Design review of an antibody Fv against a carbon storage regulator

The target was the carbon storage regulator from Thalassoglobus, possibly a single domain of it. Its site centred on the Leu50–Glu55 loop and the flanking strands, a surface mixing charged and hydrophobic side chains.

Target sequence: MEEAHISEPPFVFSMLILTRVVGQSMLIEDVHLRLEYADDRSIIFSLEKLSGGRETKVRIQRHQIVDVCYNVKLQLISVEGQSAKLGLEHPPSVSIQRFEDESPQN

Starting design: VH: QVQLVQSGAEVKETGESLNISCKVSGNSFNERSVSWVRQMPGNGLEWMGRINTLLGVTNYRPSFQGHVTISADKSTSTAYLQWRSLKASDTAMYYCARSQGTPVGSFIQFLGFAIWGQGTMVTVSS VL: EIVMTQSPLTLPVTPGAPASISCRSSQSLYNDFGYYDLDWYLQKPGQSPQLLIYLASNRFSGVPDRFSGSGSGTDFTLKISRVEAEDVGVYYCMQVWKYHDFGQGTRLEIK

Structure prediction before any mutation:
Amino acid sequence: MEEAHISEPPFVFSMLILTRVVGQSMLIEDVHLRLEYADDRSIIFSLEKLSGGRETKVRIQRHQIVDVCYNVKLQLISVEGQSAKLGLEHPPSVSIQRFEDESPQN
Amino acid sequence: QVQLVQSGAEVKETGESLNISCKVSGNSFNERSVSWVRQMPGNGLEWMGRINTLLGVTNYRPSFQGHVTISADKSTSTAYLQWRSLKASDTAMYYCARSQGTPVGSFIQFLGFAIWGQGTMVTVSS
Amino acid sequence: EIVMTQSPLTLPVTPGAPASISCRSSQSLYNDFGYYDLDWYLQKPGQSPQLLIYLASNRFSGVPDRFSGSGSGTDFTLKISRVEAEDVGVYYCMQVWKYHDFGQGTRLEIK
């Protein structure tokens, strides 16, 4: 049976599991996210659109899913020390890149 | 508490180069961007551009693109505003500024320019 | 660039009277987190600018509660419920949605 409401078709979403140590970053398109803080209850990301705009910090608690930008939903899966395992549900067309130092993967 | 300490006043002639500085002191943790703001004598404030000090990305107001260079040195926590060839119209007060985080509802957000340098007066004579 | 237009440009006020300053942007300042990227600054004579209001309506630390900000979309207002002598200076709005643009400034004067 076809869906009854007249809304946009469901998006196809991808799930990315990504680990970040405090101080590490990612780019969601032109939005720079850096992991600023982590403990067993919550994490804090800072966000800055590289094309301009306000810097913002967002606290994400263990039960929260946060829309960060571009229909990307970020959640905290687990924390071990200063390392946070993150779930990112995102449209396949949205670019998500790690930003790390120039050295080999650590 | 972050403080922005700028270099001293400058008296220059047209055609000379100039480099003025903005040292970020105090707690430099979470430093992101430093902006430069011009105030010509008797006039309002004008954003010139900024640098994301972590990534080195710069953004300029189009009217300043090519006239000035904004740079930063991470090792000294210092941002710079540079001219290769000064014009008389560059006579102005120059401020550096940046944001500071504060709670807003359930988030922590960086404010607009919560932290300002003391200003650097630049006088350019022909 | 986002054009920021303030009115009035000069505002003479009797001490104790209310004051209202308008700021309009050439486009919406609504951000990804559900707030308006509009700040207000005061520059007192001979001083660096100081932040008064952020995200359209939030008072910065130490700012007296006689200052309030409101508005949405493209239209924003700074109000001072009872103007005091120390409030003299130039008030600027600034958009923070994409880079930064200041309004022309509003000079508040005691008459």
């Amino acid at each position: 049976m076809e869906e009854a409401h007249i809304s946009e078709p469901p998006f196809v979403f991808s799930m990315l599991i990504l680990t970040r140590v405090v101080g590490q970053s990612m780019l969601i398109e032109d939005v720079h996210l850096r992991l600023e803080y982590a403990d067993d209850r919550s994490i804090i990301f800072s966000l800055e659109k590289l094309s301009g705009g306000r810097e913002t910090k967002v606290r994400i608690q263990r039960h929260q899913i946060v829309d960060v930008c571009y229909n990307v939903k970020l959640q905290l899966i687990s924390v071990e020390g200063q390392s946070a395992k993150l779930g990112l549900e995102h449209p396949p067309s949205v670019s998500i890149q790690r930003f790390e130092d120039e050295s080999p993967q650590n | 508490q972050v403080q922005l300490v700028q270099s001293g006043a400058e008296v220059k002639e047209t055609g000379e180069s100039l480099n003025i500085s903005c040292k970020v002191s105090g707690n430099s943790f979470n430093e992101r961007s430093v902006s430069w703001v011009r105030q010509m004598p008797g006039n309002g404030l004008e954003w010139m551009g900024r640098i994301n000090t972590l990534l080195g990305v710069t953004n300029y107001r189009p009217s300043f693109q090519g006239h000035v260079t904004i740079s930063a040195d991470k090792s000294t926590s210092t941002a710079y505003l540079q001219w290769r060839s000064l014009k008389a119209s560059d006579t102005a007060m120059y401020y550096c500024a940046r944001s500071q985080g504060t709670p807003v509802g359930s988030f922590i957000q960086f404010l607009g320019f919560a932290i300002w340098g003391q200003g650097t007066m630049v006088t350019v004579s022909s | 660039e986002i054009v920021m237009t303030q009115s009035p440009l000069t505002l003479p006020v009797t001490p104790g009277a209310p004051a209202s300053i308008s700021c309009r942007s050439s486009q919406s300042l609504y951000n990804d987190f559900g707030y308006y990227d509009l700040d207000w600054y005061l520059q007192k004579p001979g001083q660096s600018p100081q932040l008064l209001i952020y995200l359209a309506s939030n008072r910065f630390s130490g700012v007296p509660d006689r200052f309030s900000g409101s508005g949405s979309g493209t239209d924003f207002t700074l109000k001072i419920s009872r103007v005091e002598a120390e409030d003299v200076g130039v008030y600027y709005c600034m958009q923070v949605w994409k880079y930064h643009d200041f309004g022309q400034g509003t000079r508040l004067e005691i008459k």

All structures and binding effects described here came from prediction, and none from experiment. Binder residues are labelled VH or VL and numbered sequentially along each chain, and unlabelled residues are the target's. The parent is the best design at the time of each trial.

Trial 1. VL D32S replaced a CDR-L1 aspartate that only grazed Cys69. The replacement likely made a tighter binder, and it was carried forward. The pose shifted, leaving the serine loosely near Val31, Lys49 and Tyr70. VH Leu55 gained packing on Arg34, while VH Asn52 lost its hydrogen bond to Glu48. These contacts did not clearly explain the gain.

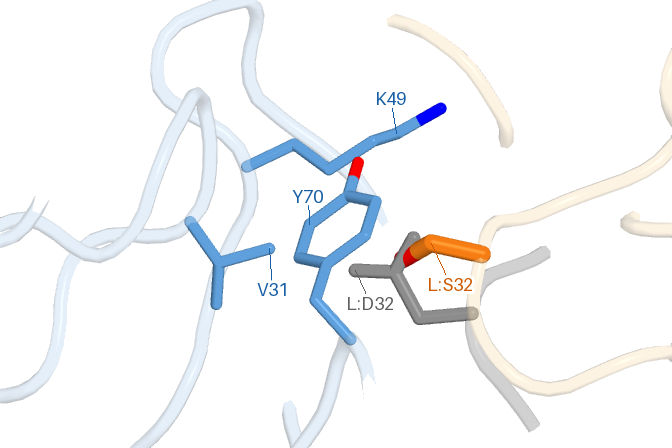
VL D32S with target Val31, Lys49 and Tyr70, showing the old side chain in gray, the new in orange and the target's residues in blue. Only one of the repeated predictions is pictured each time, with dashes for its possible hydrogen bonds; the description keeps to bonds found in a majority of the models.

Trial 2. VH F107S and F110K were combined with VL D39T and L55Y. VH Phe107 had packed on Thr56, Val58, Val66 and Val68, and VH Phe110 on Glu55 through Lys57. VL Asp39 had formed a salt bridge with Arg54, against which VL Leu55 rested. The predicted grip loosened greatly, and the parent stayed. No reliable pose emerged. Removing aromatic packing and a partner for Arg54 together was probably too costly.

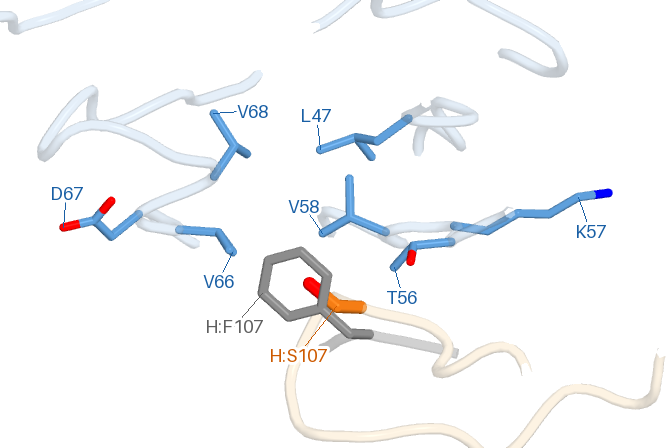
VH F107S with target Thr56, Val58, Val66 and Val68.

Trial 3. VH N52K, Q109T and G112V were made with VL Y99G. VH Asn52 had brushed Arg34 and Glu36, VH Gln109 had no lasting contact, and VH Gly112 had grazed Arg54. VL Tyr99 had covered Ser51 and Gly52. The variant showed improved binding in the model and became the parent. In a shifted pose, VH Lys52 formed a salt bridge with Glu48, and VL Gly99 retained the tyrosine's backbone hydrogen bond to Gly52. VH Thr109 and VH Val112 made little or no contact. The new charge pair was a plausible contributor, but was not tested alone.

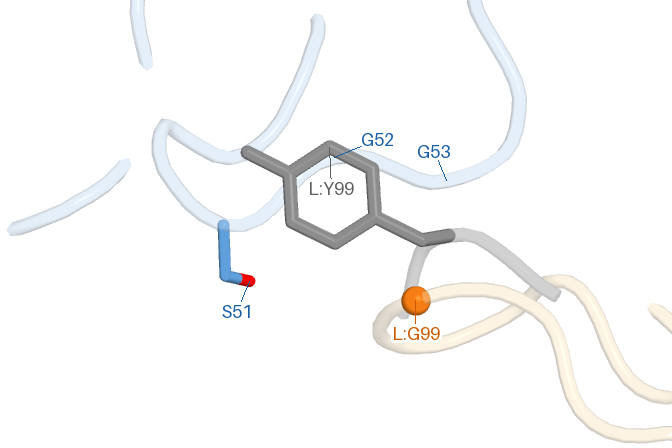
VL Y99G with target Ser51, Gly52 and Gly53.

Trial 4. VH R50L and K52D accompanied VL D37N and L38A. VH Arg50 and VH Lys52 had paired with Glu48, and VL Asp37 with Arg54, which VL Leu38 scarcely reached. The binder was expected to bind far less avidly than the parent and was dropped. It could not be placed with confidence. Setting an acid near Glu48 while removing complementary charges probably undermined the interface.

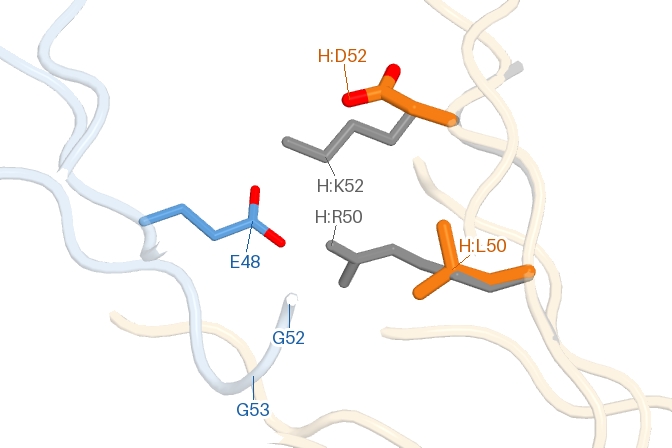
VH K52D and R50L with target Glu48, Gly52 and Gly53.

Trial 5. VH L55N exchanged a CDR-H2 leucine that had rested on Pro104. The modelled complex stayed about as stable as before, so the parent was retained. The asparagine made only glancing contact with Pro104, suggesting that this packing contributed little.

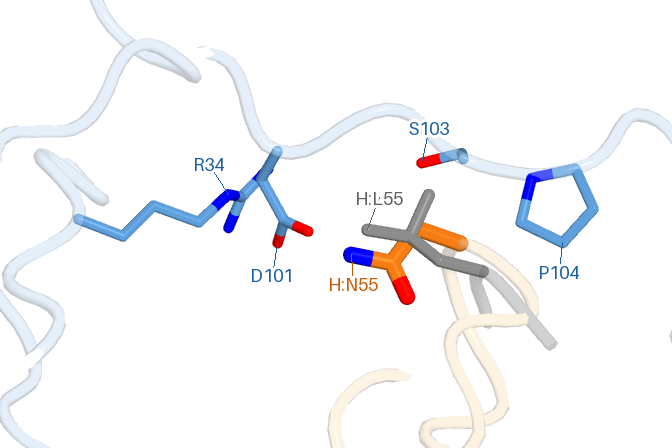
VH L55N with target Arg34, Asp101, Ser103 and Pro104.

Trial 6. VH K52Y, S106A and I108L were joined by VL L55F. VH Lys52 had paired with Glu48, VH Ser106 had skimmed Arg59, VH Ile108 had bonded to the Lys57 backbone, and VL Leu55 had packed on Arg54. The set sharply reduced predicted binding and was discarded. VH Tyr52 hydrogen-bonded to Glu48 and packed on it and Glu55, while the other replaced positions kept similar contacts. A neutral ring may have been a poor substitute for the lysine's charge, although VL Ser32 also lost a hydrogen bond to the Val68 backbone.

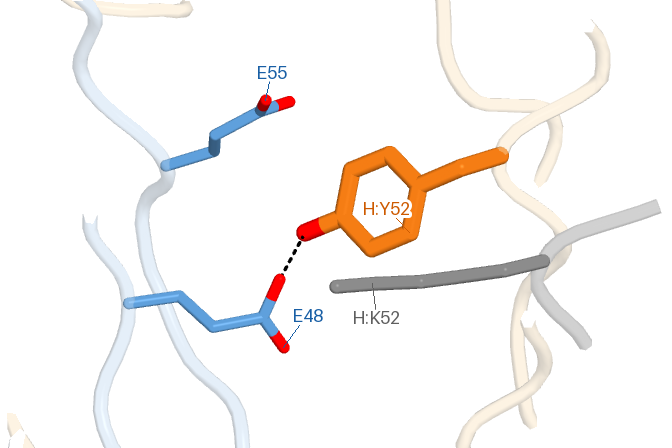
VH K52Y with target Glu48 and Glu55.

Trial 7. VL G99D altered the CDR-L3 glycine whose backbone bonded to Gly52. It likely made a looser binder and was not kept. The aspartate lost that bond and merely brushed Ser51 through Gly53, and the salt bridge from VH Arg50 to Glu48 disappeared. Tyrosine had supported the backbone bond earlier, so charge seemed a likelier problem than size.

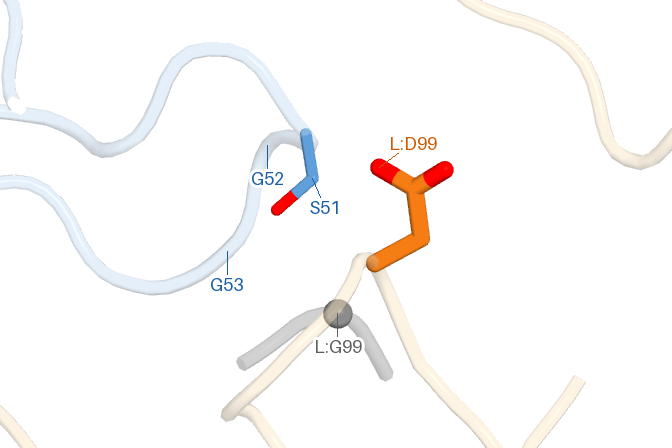
VL G99D with target Ser51, Gly52 and Gly53.

Trial 8. VL H100Y replaced a CDR-L3 histidine lying against Gly52 and Gly53. The predicted grip tightened greatly, and the variant became the parent. The tyrosine preserved the packing and added a hydrogen bond to the Gly53 backbone, while VL Lys98 gained a salt bridge with Asp30. Glycines leave their backbone exposed, which probably suited a flat ring tipped with a hydroxyl.

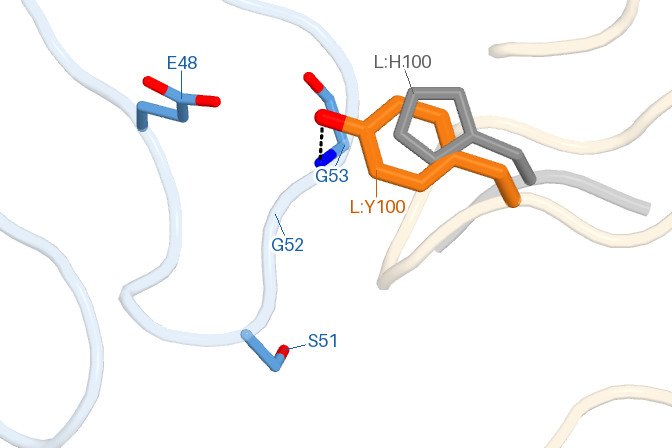
VL H100Y with target Glu48, Ser51, Gly52 and Gly53.

Trial 9. VH R50W and T109E were combined with VL F33N and Y100H. VH Arg50 had paired with Glu48, and VH Thr109 had lightly touched Arg54 through Thr56. VL Phe33 had packed on Leu47, Thr56 and Val58, and VL Tyr100 had engaged Gly52 and Gly53. The variant showed reduced binding in the model and was set aside. As the pose moved, VH Trp50 packed on Glu48 and Glu55, and VH Glu109 bonded to the Lys57 backbone. VL Asn33 left the hydrophobic patch, and VL His100 lacked the bond to Gly53. Reversing trial 8 probably accounted for part of the decline.

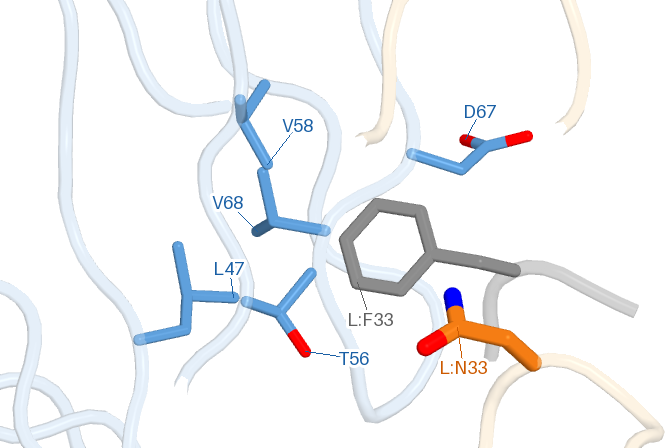
VL F33N with target Leu47, Thr56, Val58, Asp67 and Val68.

Trial 10. VL L55E replaced the CDR-L2 leucine packed against Arg54. The binder was expected to bind less avidly, and the parent remained. The glutamate did form a salt bridge with Arg54. However, VL Asp37 and VL Asp39 already paired with that arginine, so another acid may have crowded like charges while giving up nonpolar contact.

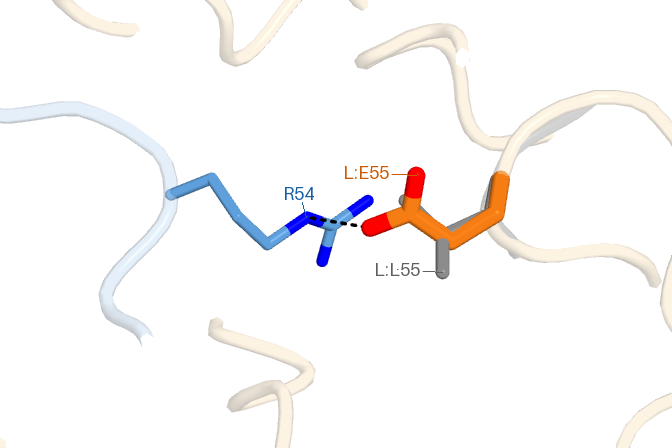
VL L55E with target Arg54.

Trial 11. VL D37M replaced a CDR-L1 aspartate that both packed on Arg54 and formed a salt bridge with it. The modelled complex weakened substantially, and the replacement was rejected. Methionine kept only the packing. CDR-H3 also lost backbone bonds to Arg54 and Lys57, though it gained one to Arg59. The aspartate's charge probably held Arg54 in an arrangement that supported the neighbouring contacts.

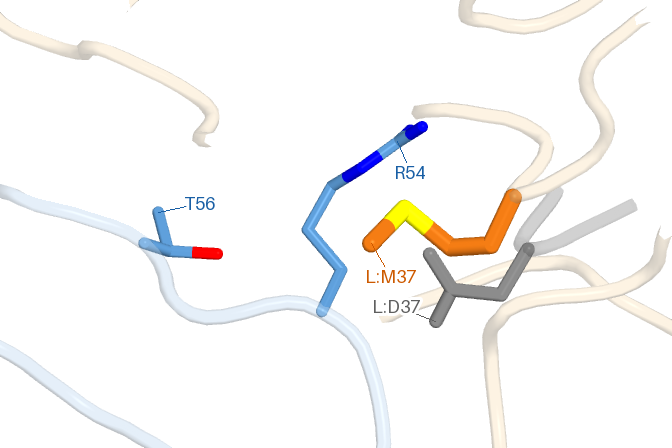
VL D37M with target Arg54 and Thr56.

Trial 12. VH V112H was made with VL F33L, D37F and Y100D. VH Val112 had grazed Arg54, VL Phe33 had covered Leu47, Thr56 and Val58, VL Asp37 had paired with Arg54, and VL Tyr100 had lain on Gly52 and Gly53. Together they greatly reduced predicted binding, and none was kept. VH His112 bonded to the Gly53 backbone, but VL Leu33 packed only on Val58, VL Phe37 offered Arg54 no charge, and VL Asp100 hardly reached Gly53. Trials 8 and 11 pointed to VL positions 100 and 37 as likely causes.

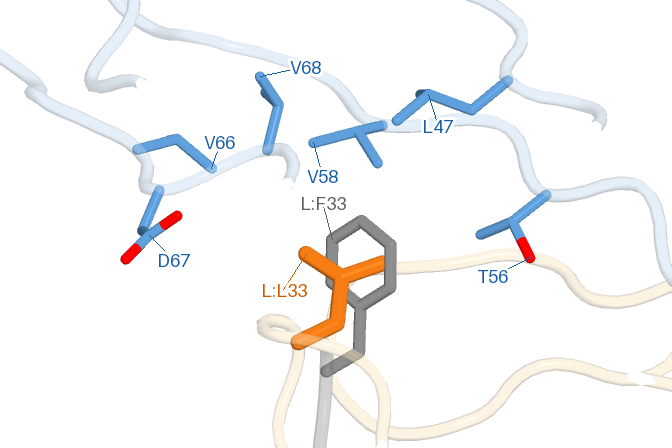
VL F33L with target Leu47, Thr56, Val58 and Val66.

Trial 13. VH F107G removed a CDR-H3 ring that had packed on Thr56 and Val58. It likely made a tighter binder and was carried forward. The glycine bonded to the Arg59 backbone, VH Thr109 took over the Lys57 backbone bond from VH Ile108, and VH Ser33 gained a hydrogen bond to Glu55. Glycine's flexibility probably let the loop realign along the target strand. This also suggested that losing the ring did not alone explain trial 2.

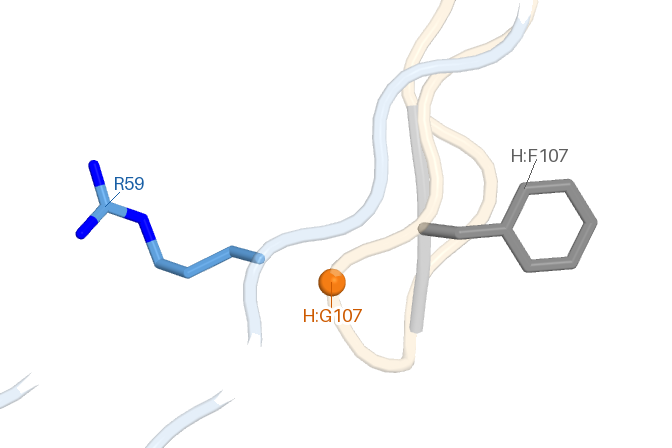
VH F107G with target Arg59.

Trial 14. VH T109R changed the threonine now bonded to the Lys57 backbone. The predicted grip loosened greatly, so the parent stood. Arginine kept the backbone bond, while VH Ser33 lost its bond to Glu55. The contacts explained little of so large a drop, though a long cationic side chain may have fitted poorly near Lys57.

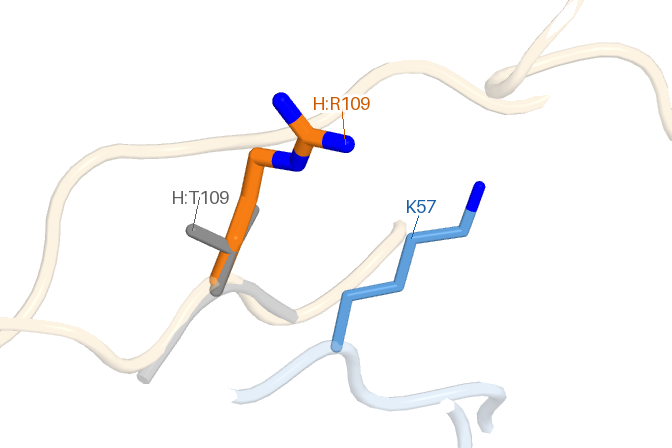
VH T109R with target Lys57.

Trial 15. VH E31V and K52R were combined with VL D39S and W97F. VH Glu31 had paired with Lys57 while lying near the like-charged Glu36. VH Lys52 had paired with Glu48, VL Asp39 with Arg54, and VL Trp97 had packed on and hydrogen-bonded to Lys49. The variant showed far weaker binding in the model and was dropped. No dependable pose was found. Losing the acids facing Lys57 and Arg54 was a plausible cause, but no replacement was isolated.

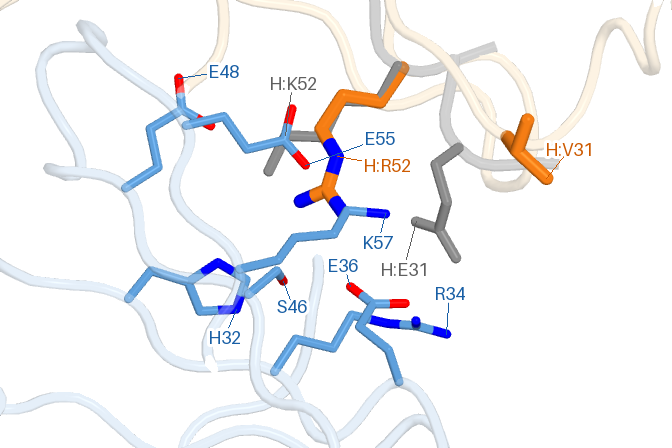
VH K52R and E31V with target Arg34, Glu36, Glu48, Glu55 and Lys57.

The best design came from trial 13 and carried VH N52K, F107G, Q109T and G112V with VL D32S, Y99G and H100Y. Its interface was modelled with confidence, and its predicted binding was far better than that of the starting design.

Final design: VH: QVQLVQSGAEVKETGESLNISCKVSGNSFNERSVSWVRQMPGNGLEWMGRIKTLLGVTNYRPSFQGHVTISADKSTSTAYLQWRSLKASDTAMYYCARSQGTPVGSGITFLVFAIWGQGTMVTVSS VL: EIVMTQSPLTLPVTPGAPASISCRSSQSLYNSFGYYDLDWYLQKPGQSPQLLIYLASNRFSGVPDRFSGSGSGTDFTLKISRVEAEDVGVYYCMQVWKGYDFGQGTRLEIK

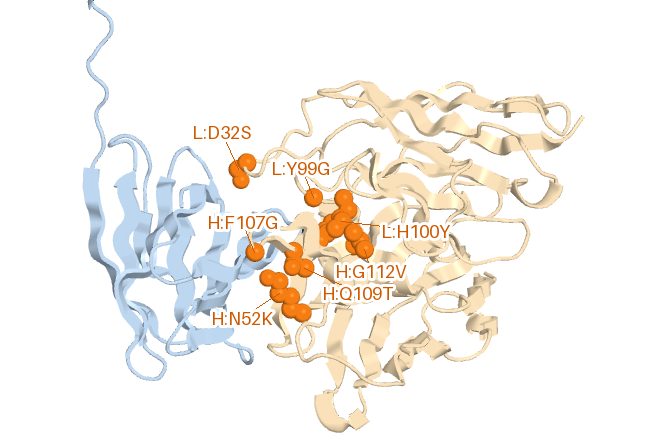
The final complex, with the target in pale blue, the binder in pale orange and side chains that differ from the start as orange spheres.

The predictions favored a binder that matched the charges on either side of the target's loop. Arg54 was met by aspartates at VL 37 and VL 39, and Glu48 by VH Arg50 and VH Lys52. Of these, only VL Asp37 was tested alone. The Gly52–Gly53 turn suited tyrosine at VL 100 and an intact backbone bond from VL 99. In CDR-H3, glycine at VH 107 and threonine at VH 109 accompanied backbone pairing with Arg59 and Lys57. VL Phe33 covered Leu47, Thr56 and Val58, though the evidence for keeping it came only from combined replacements, and serine was preferred to aspartate at VL 32. The predictions argued against a nonpolar residue at VL 37, an acid at VL 55 or VL 99, and arginine at VH 109.